The chemical problem at this site is how to cover a sheet face that mixes aromatic and other nonpolar side chains with acidic ones. Burying the greasy parts is favorable, but any carboxylate taken out of water along with them needs a polar partner. The target is a DUF4279 domain-containing protein from Paraburkholderia, possibly just one domain of it, and the binder is an 80-residue minibinder.

Target sequence: MNNPATSACDETFVTLCVYPKSAEIFDSVDEFSLVPPTLTSDRNGVFAWFWSTQSSVASRDVGEHLKFIVNLVSQAQLQMATLEDIGCKCWLSCFWVSSTGNGGPGLEPDVIASLSTLNLPLYFDIYFAEQE

Starting binder: MELIGLFSREYYNKKLDKYYTLYKAIYRDEDGEYYSANASLPADKEFDEDRARSFARPVPEEEIDFYLHYFERRFEELFK

Predicted complex (target, then binder):
């Protein structure tokens, strides 16, 4: 909890992103998940479901957000393998804002092991405070 | 390459006791490839498009879809 990566962070959250291939799939999210997405999008012919930790996890430790997502997938019985098999793209995005001009997210081995069970790419969206 | 999108979000940096603006800039080159750059600037400093272009990184199209859809919705909430 008190690692250097956490102390450098001002705000972080993780979003599970799923892009349904069709309006039919998009309209049937309850067939693939017991928990509704935090946010959905239907813009320019692109359908998206997002499950975000932003309002659910009050932590500057990325590991806590990732553990939450792993648990969410299990509790929601989210049909990740089925969604990928029918052509939906799925990944994790980590928003991370530094309280300073340097640093970065850190992942402990137990988090990495837990995360690997999802078999999803994880991308980082990082911001550093620029000096005046 | 041409700036095609700019997302911004005001936030309060508690450690520095100061307001910052987060920027995400999206660029597209002549071949249709996407690039992005992140900046976090004090609230009174203007976004510098040319400086951000100099450190923009290539991004795959699927990551751009996330930025165009998620950040527009999330940044809109943060700017109410």

All structures and binding verdicts here are computed, not measured. Each step tests one or more swaps in the binder against the baseline, the best design so far.

## Step 1: Y11W

Binder Y11, on strand 1, rests against target V97. The short version for Y11W: likely worse binding. The tryptophan keeps V97, reaches target D10 and A129, and hydrogen-bonds to target E11, but binder K15 leaves target S99. The larger ring may displace the neighboring loop.

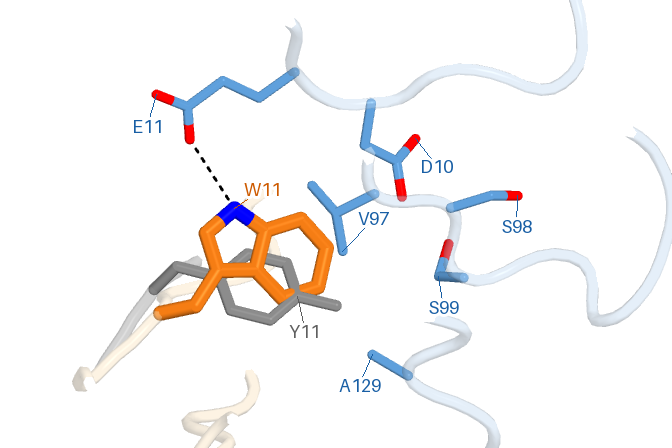
Y11W near target D10, E11, V97 and A129, with the old side chain gray, the new one orange and target residues blue. These views use one predicted model apiece and draw its polar contacts as dashes; only those that persist from model to model count as bonds in the text.

## Step 2: N38V/F66W/R74T

On strand 3, binder N38 hydrogen-bonds to target D125 and the I126 backbone while touching Y127. Binder F66, on helix 2, lies against target C17, W91 and S93, and loop residue R74 hydrogen-bonds to target Q54. This variant has far lower predicted affinity than the baseline. No reliable pose emerges, so there are no contacts to interpret and no single swap to blame.

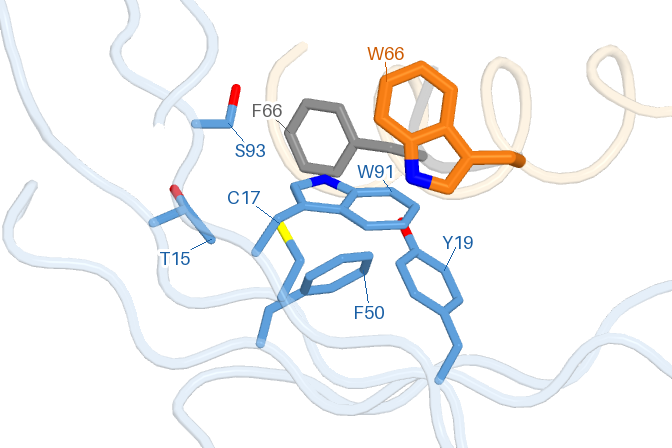
F66W among target C17, Y19, F50, W91 and S93.

## Step 3: L16M/K24Y/E62V

Binder K24, on strand 2, forms a salt bridge with target D125. Loop residue L16 grazes target S99, and E62, on helix 2, grazes target W91. The combination likely disfavors complex formation, and strongly.

The binder shifts. M16 stays peripheral, V62 meets target Y19, R43 and V46, and Y24 finds no stable partner. Binder N38 also loses its hydrogen bonds, so leaving target D125 unpaired is a plausible, though not isolated, cause.

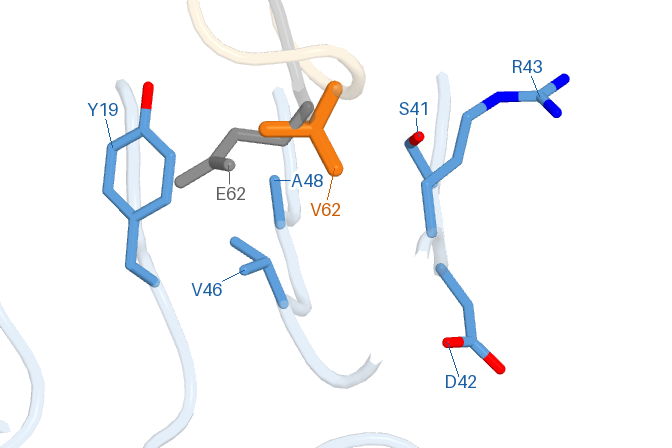
E62V near target Y19, R43 and V46, with the old binder overlaid on the new pose.

## Step 4: A39M/E63Q/R73N

Binder A39 (strand 3) only brushes target Y127 and E130, and E63 (helix 2) brushes Y123. Binder R73, in a loop, leans on target L39 and S41. The short version: likely better binding, so all three swaps enter the baseline.

Q63 hydrogen-bonds to target W91 and S93 and sits against Y123, while M39 and N73 hardly engage. Binder Y20 gains a hydrogen bond to the target E130 backbone. A neutral amide may suit that aromatic patch better than a carboxylate, but the credit belongs to the set.

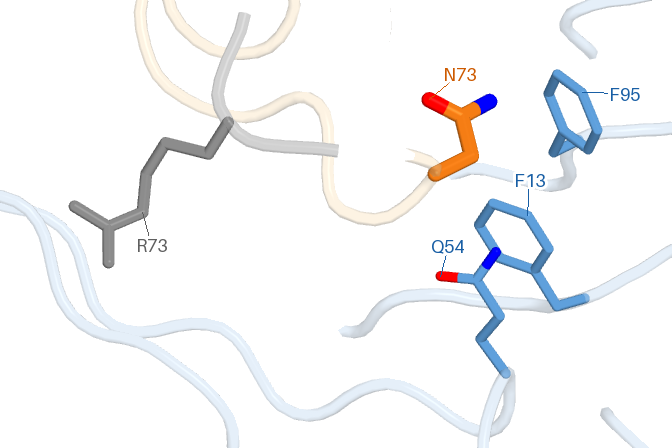
R73N with target F13, Q54 and F95, the old binder overlaid on the new pose.

## Step 5: R51Q

Binder R51, on helix 1, pairs with the charge of target E130. Predicted affinity for R51Q is lower than the baseline's. Glutamine makes no lasting contact, and binder S40 and L41 also let go of E130. The salt bridge probably holds this target loop against strand 3.

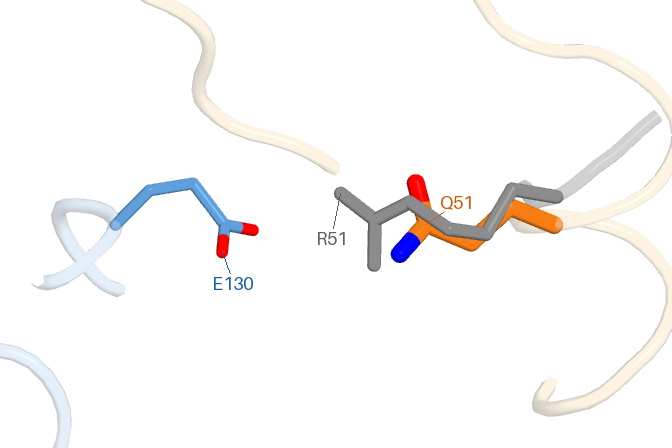
R51Q beside target E130.

## Step 6: N38D

This swap puts an acid where binder N38 hydrogen-bonds to target D125 and the I126 backbone. N38D likely disfavors complex formation by a wide margin. Aspartate hydrogen-bonds to target Y127 instead, but sits close to the negative D125. The shape is nearly unchanged, which points to charge repulsion and the loss of the amide's donor group.

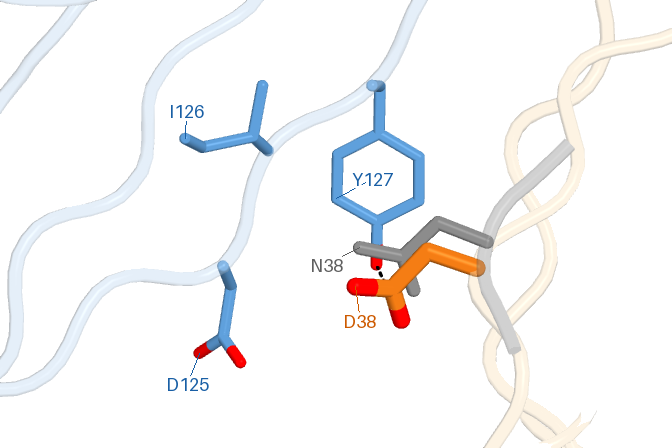
N38D next to target D125, I126 and Y127.

## Step 7: K24I

Binder K24, the salt-bridge partner of target D125, now changes alone. The short version for K24I: likely much worse binding. Isoleucine settles against target Y127 and the pose moves. Nonpolar contact apparently cannot replace a countercharge here.

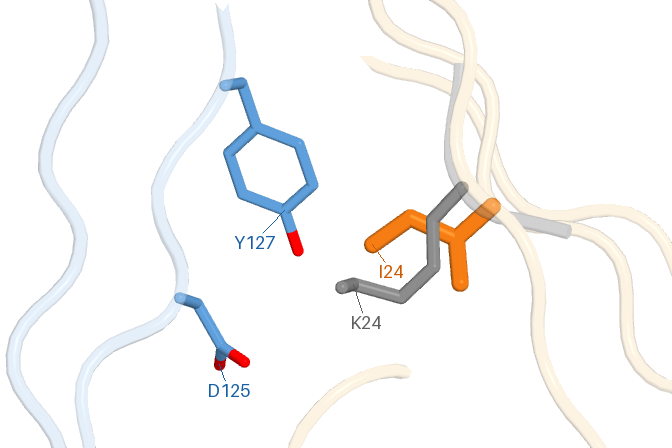
K24I with target D125 and Y127.

## Step 8: Y11K

Binder Y11 trades its ring, which lies on target V97, for a positive chain. The variant's predicted affinity falls below the baseline's. Lysine forms a salt bridge with target E11 but leaves V97, and binder N13 and K15 lose target S99. As with tryptophan, a new polar bond seems not to pay for disturbing the adjacent loop.

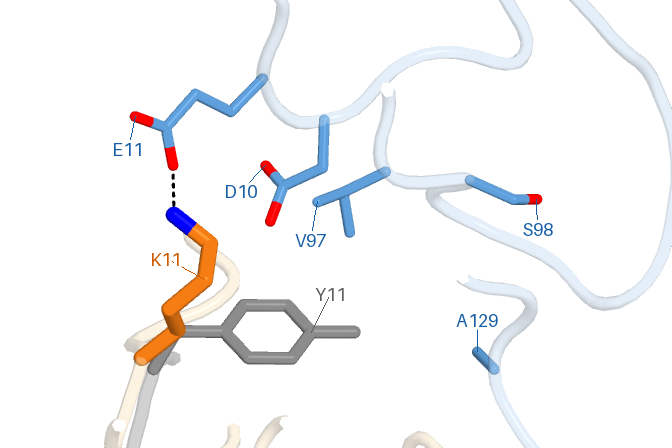
Y11K near target D10, E11 and V97.

## Step 9: K24V

A small branched residue replaces binder K24 opposite its partner, target D125. K24V likely disfavors complex formation heavily. Valine scarcely reaches target Y127, and the binder shifts. Tyrosine, isoleucine and valine differ in size but all lack the charge, which suggests that charge is what counts.

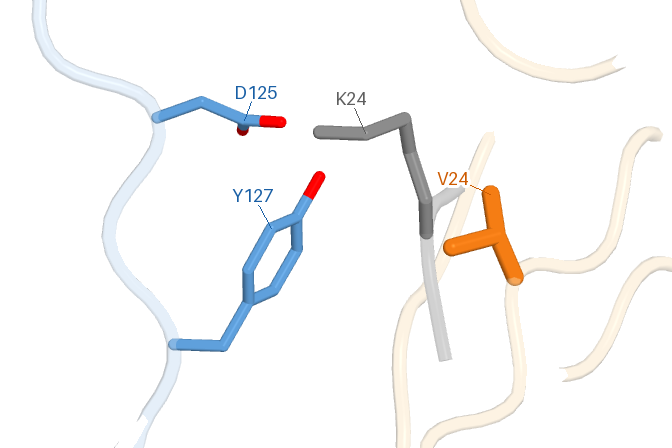
K24V with target D125 and Y127.

## Step 10: L16V/N38R/Y70F

Binder L16 skims target S99, A129 and Q131, N38 bonds to target D125 and I126, and Y70, on helix 2, covers target T15, L39 and F50. The short version: likely far worse binding.

In a shifted pose, V16 remains marginal and F70 has no consistent contact. R38 forms a salt bridge with target D125 but loses the I126 backbone. Arginine may be too long for this spot, although the other swaps could contribute.

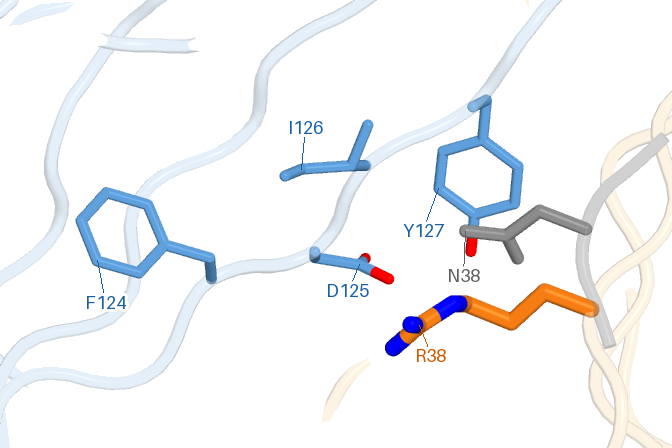
N38R beside target D125, I126 and Y127.

## Step 11: R9Q/Y20R/L22K

Binder R9, on strand 1, pairs with target E11 and touches F95. On strand 2, Y20 contacts target A129 and the E130 backbone, and L22 nestles among target F95, V97 and Y127. Affinity is predicted to be lower than the baseline's.

Q9 disengages, R20 keeps tyrosine's contacts and adds a salt bridge to target E132, and K22 keeps leucine's neighbors. Putting a charge among those nonpolar groups may be costly, as may losing R9's contacts.

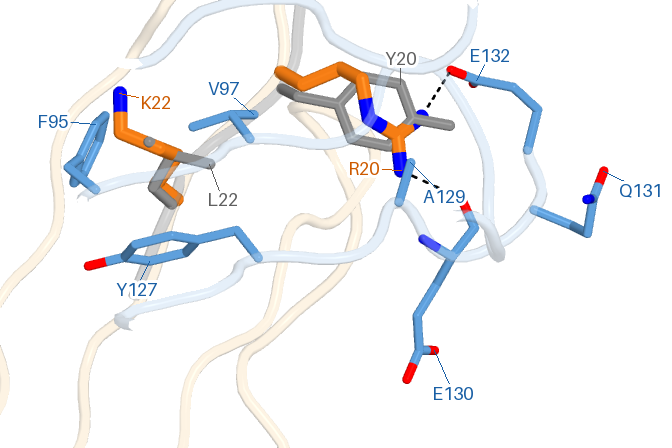
L22K and Y20R near target F95, V97, Y127, E130 and E132.

## Step 12: N38R/N73M/F75Y

Besides binder N38, with its bonds to target D125 and I126, two loop residues change: N73 is just within reach of target Q54, and F75 lies against target F95 and Y127. Together the swaps likely disfavor complex formation strongly.

M73 finds target L39 and F50, Y75 hydrogen-bonds to Y127, and R38 again pairs with D125 while missing I126 in a displaced pose. N38R is shared with step 10, making it the leading suspect, though it is never tested alone.

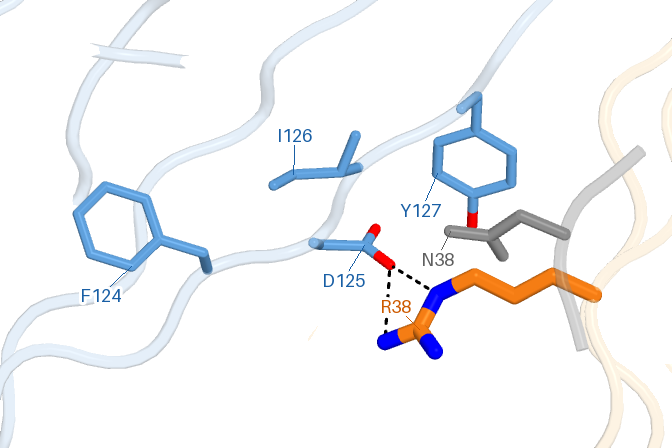
N38R with target F124, D125, I126 and Y127.

## Step 13: P60A

Binder P60, in the loop before helix 2, touches target Y123. The short version for P60A: likely worse binding. Alanine does not keep that contact. Proline also restricts the backbone, so lost rigidity could matter as much as lost surface.

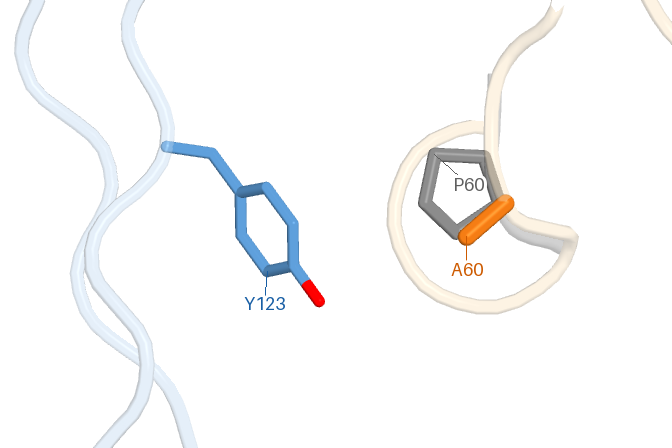
P60A beside target Y123.

## Step 14: K15S

Binder K15, in the loop after strand 1, leans on target S99. K15S has higher predicted affinity than the baseline and is carried forward.

Serine keeps S99 and hydrogen-bonds to target D10 through both side chain and backbone. The pose adjusts, and binder Y11 bonds to target E11 as R9 gives up its salt bridge. A short hydroxyl side chain probably lets the loop approach D10 more closely.

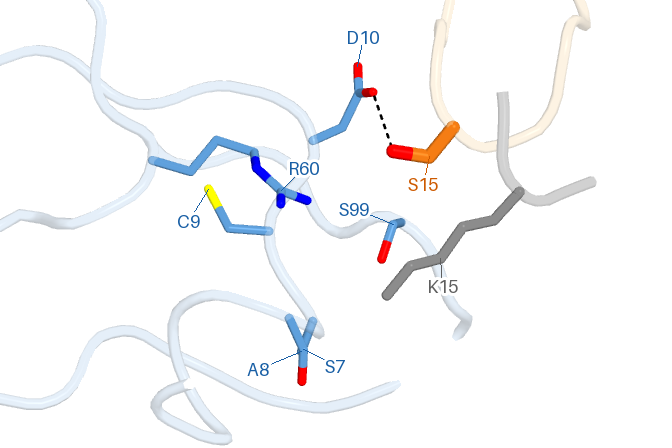
K15S near target C9, D10 and S99.

## Step 15: L22F

Binder L22 now sits against target F95 and Y127. L22F likely disfavors complex formation by a large margin. Phenylalanine touches the same residues, but the pose moves and binder Y11 loses target D10 and E11. The rigid ring may wedge the surfaces apart. Taken with L22K, this suggests a preference for a medium aliphatic side chain.

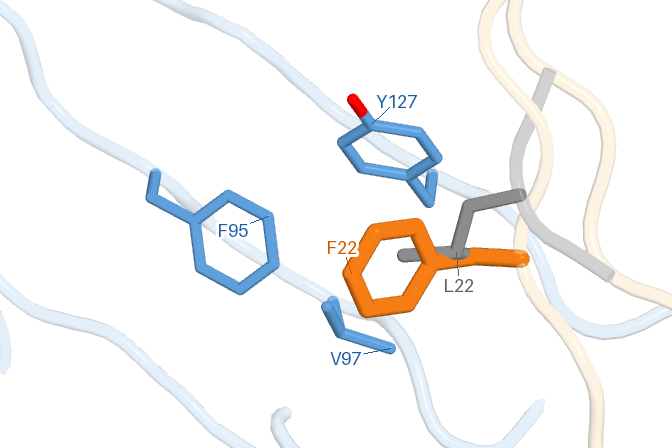
L22F among target F95, V97 and Y127.

## Step 16: Y11R

In this baseline, binder Y11 hydrogen-bonds to target D10 and E11 and lies on F95 and V97. The short version for Y11R: likely much worse binding.

Arginine forms salt bridges with both acids and retains V97, yet the pose shifts and binder N13 and K14 lose target D10. Tyrosine seems to offer a fit that tryptophan, lysine and arginine cannot reproduce.

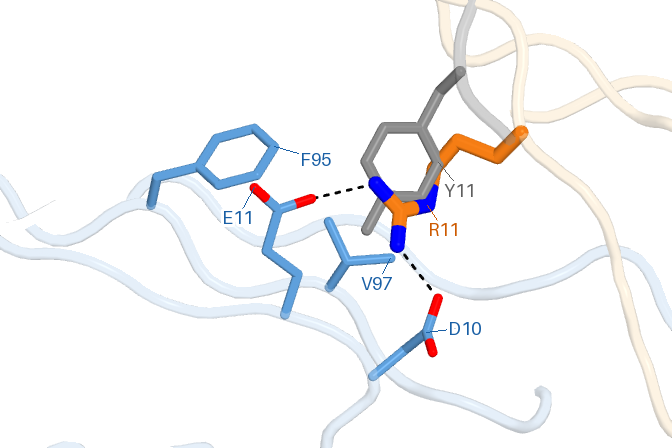
Y11R near target D10, E11, F95 and V97.

## Step 17: S40L

Binder S40, on strand 3, touches target Y127 and makes a backbone-to-backbone hydrogen bond with E130. Predicted affinity for S40L is far below the baseline's. Leucine keeps that bond and contacts target F128 and A129, but binder Y11 loses target D10 and E11. The extra bulk plausibly disturbs the fit of strand 1.

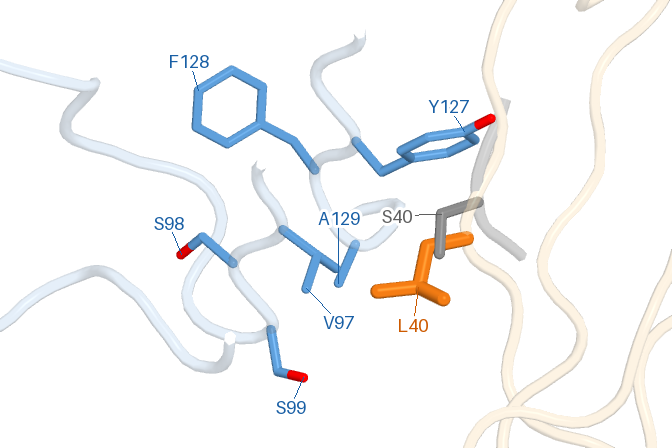
S40L near target V97, Y127, F128 and A129.

## Step 18: N73D

Binder N73 currently rests against target R43. N73D likely leaves complex formation about unaffected, and the baseline stands. Aspartate forms no lasting contact, not even with that arginine, so this position probably contributes little.

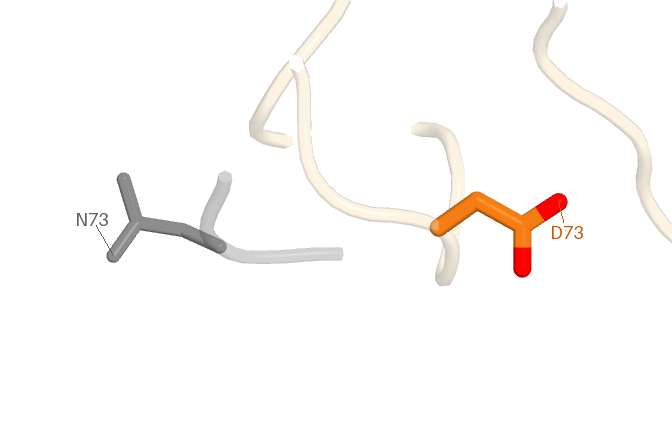
N73D with the old binder overlaid on the new pose and no target residue near enough to draw.

## Step 19: E62L

Binder E62 lies against target W91 and Y123 and hydrogen-bonds to the latter. The short version for E62L: likely better binding, and the swap is kept.

Leucine fits against target Y19, K89 and W91, and binder D65 gains a hydrogen bond to Y19. A nonpolar chain probably suits these rings better than an acid that must shed water. Valine here came with a much poorer prediction in step 3, but that variant also lacked K24.

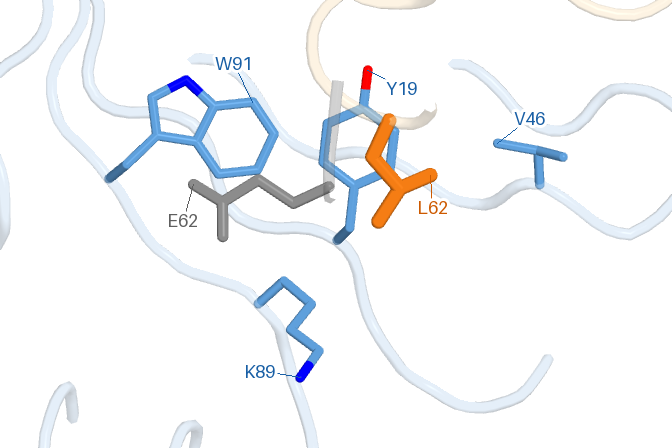
E62L near target Y19, K89 and W91, with the old binder overlaid on the new pose.

## What this target wants

The best design carries K15S/A39M/E62L/E63Q/R73N. It has a confidently modelled interface and is predicted to bind far better than the start.

Final binder: MELIGLFSREYYNKSLDKYYTLYKAIYRDEDGEYYSANMSLPADKEFDEDRARSFARPVPELQIDFYLHYFENRFEELFK

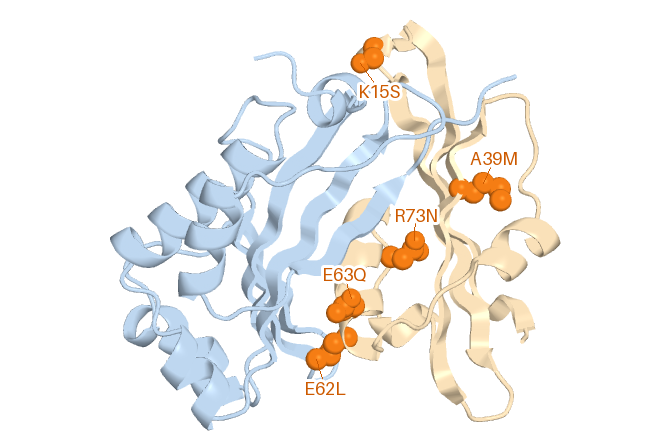
The whole final complex, with the target pale blue, the binder pale orange and the changed side chains as orange spheres.

The predictions favor precise partners for the target's acids. Target D125 wants a lysine at binder 24 and an asparagine at 38, which also reaches the I126 backbone. Target E130 wants an arginine at binder 51, alongside the backbone bond from a small residue at 40. Target D10 and E11 are best served by tyrosine at binder 11 and serine at 15.

On the nonpolar surface, they favor leucine at binder 22 against target F95 and Y127, and leucine at 62 against target Y19 and W91. Proline at binder 60 is worth keeping. Glutamine at 63 and the rings at 66 and 70 help cover the sheet, though none is tested alone.

The modelled results argue against an acid at binder 38, an uncharged residue at 24 or 51, and extra bulk at 11, 22 or 40. They also warn against chasing salt bridges at 11, where charge pairing with the target comes at the expense of the neighboring loop's contacts.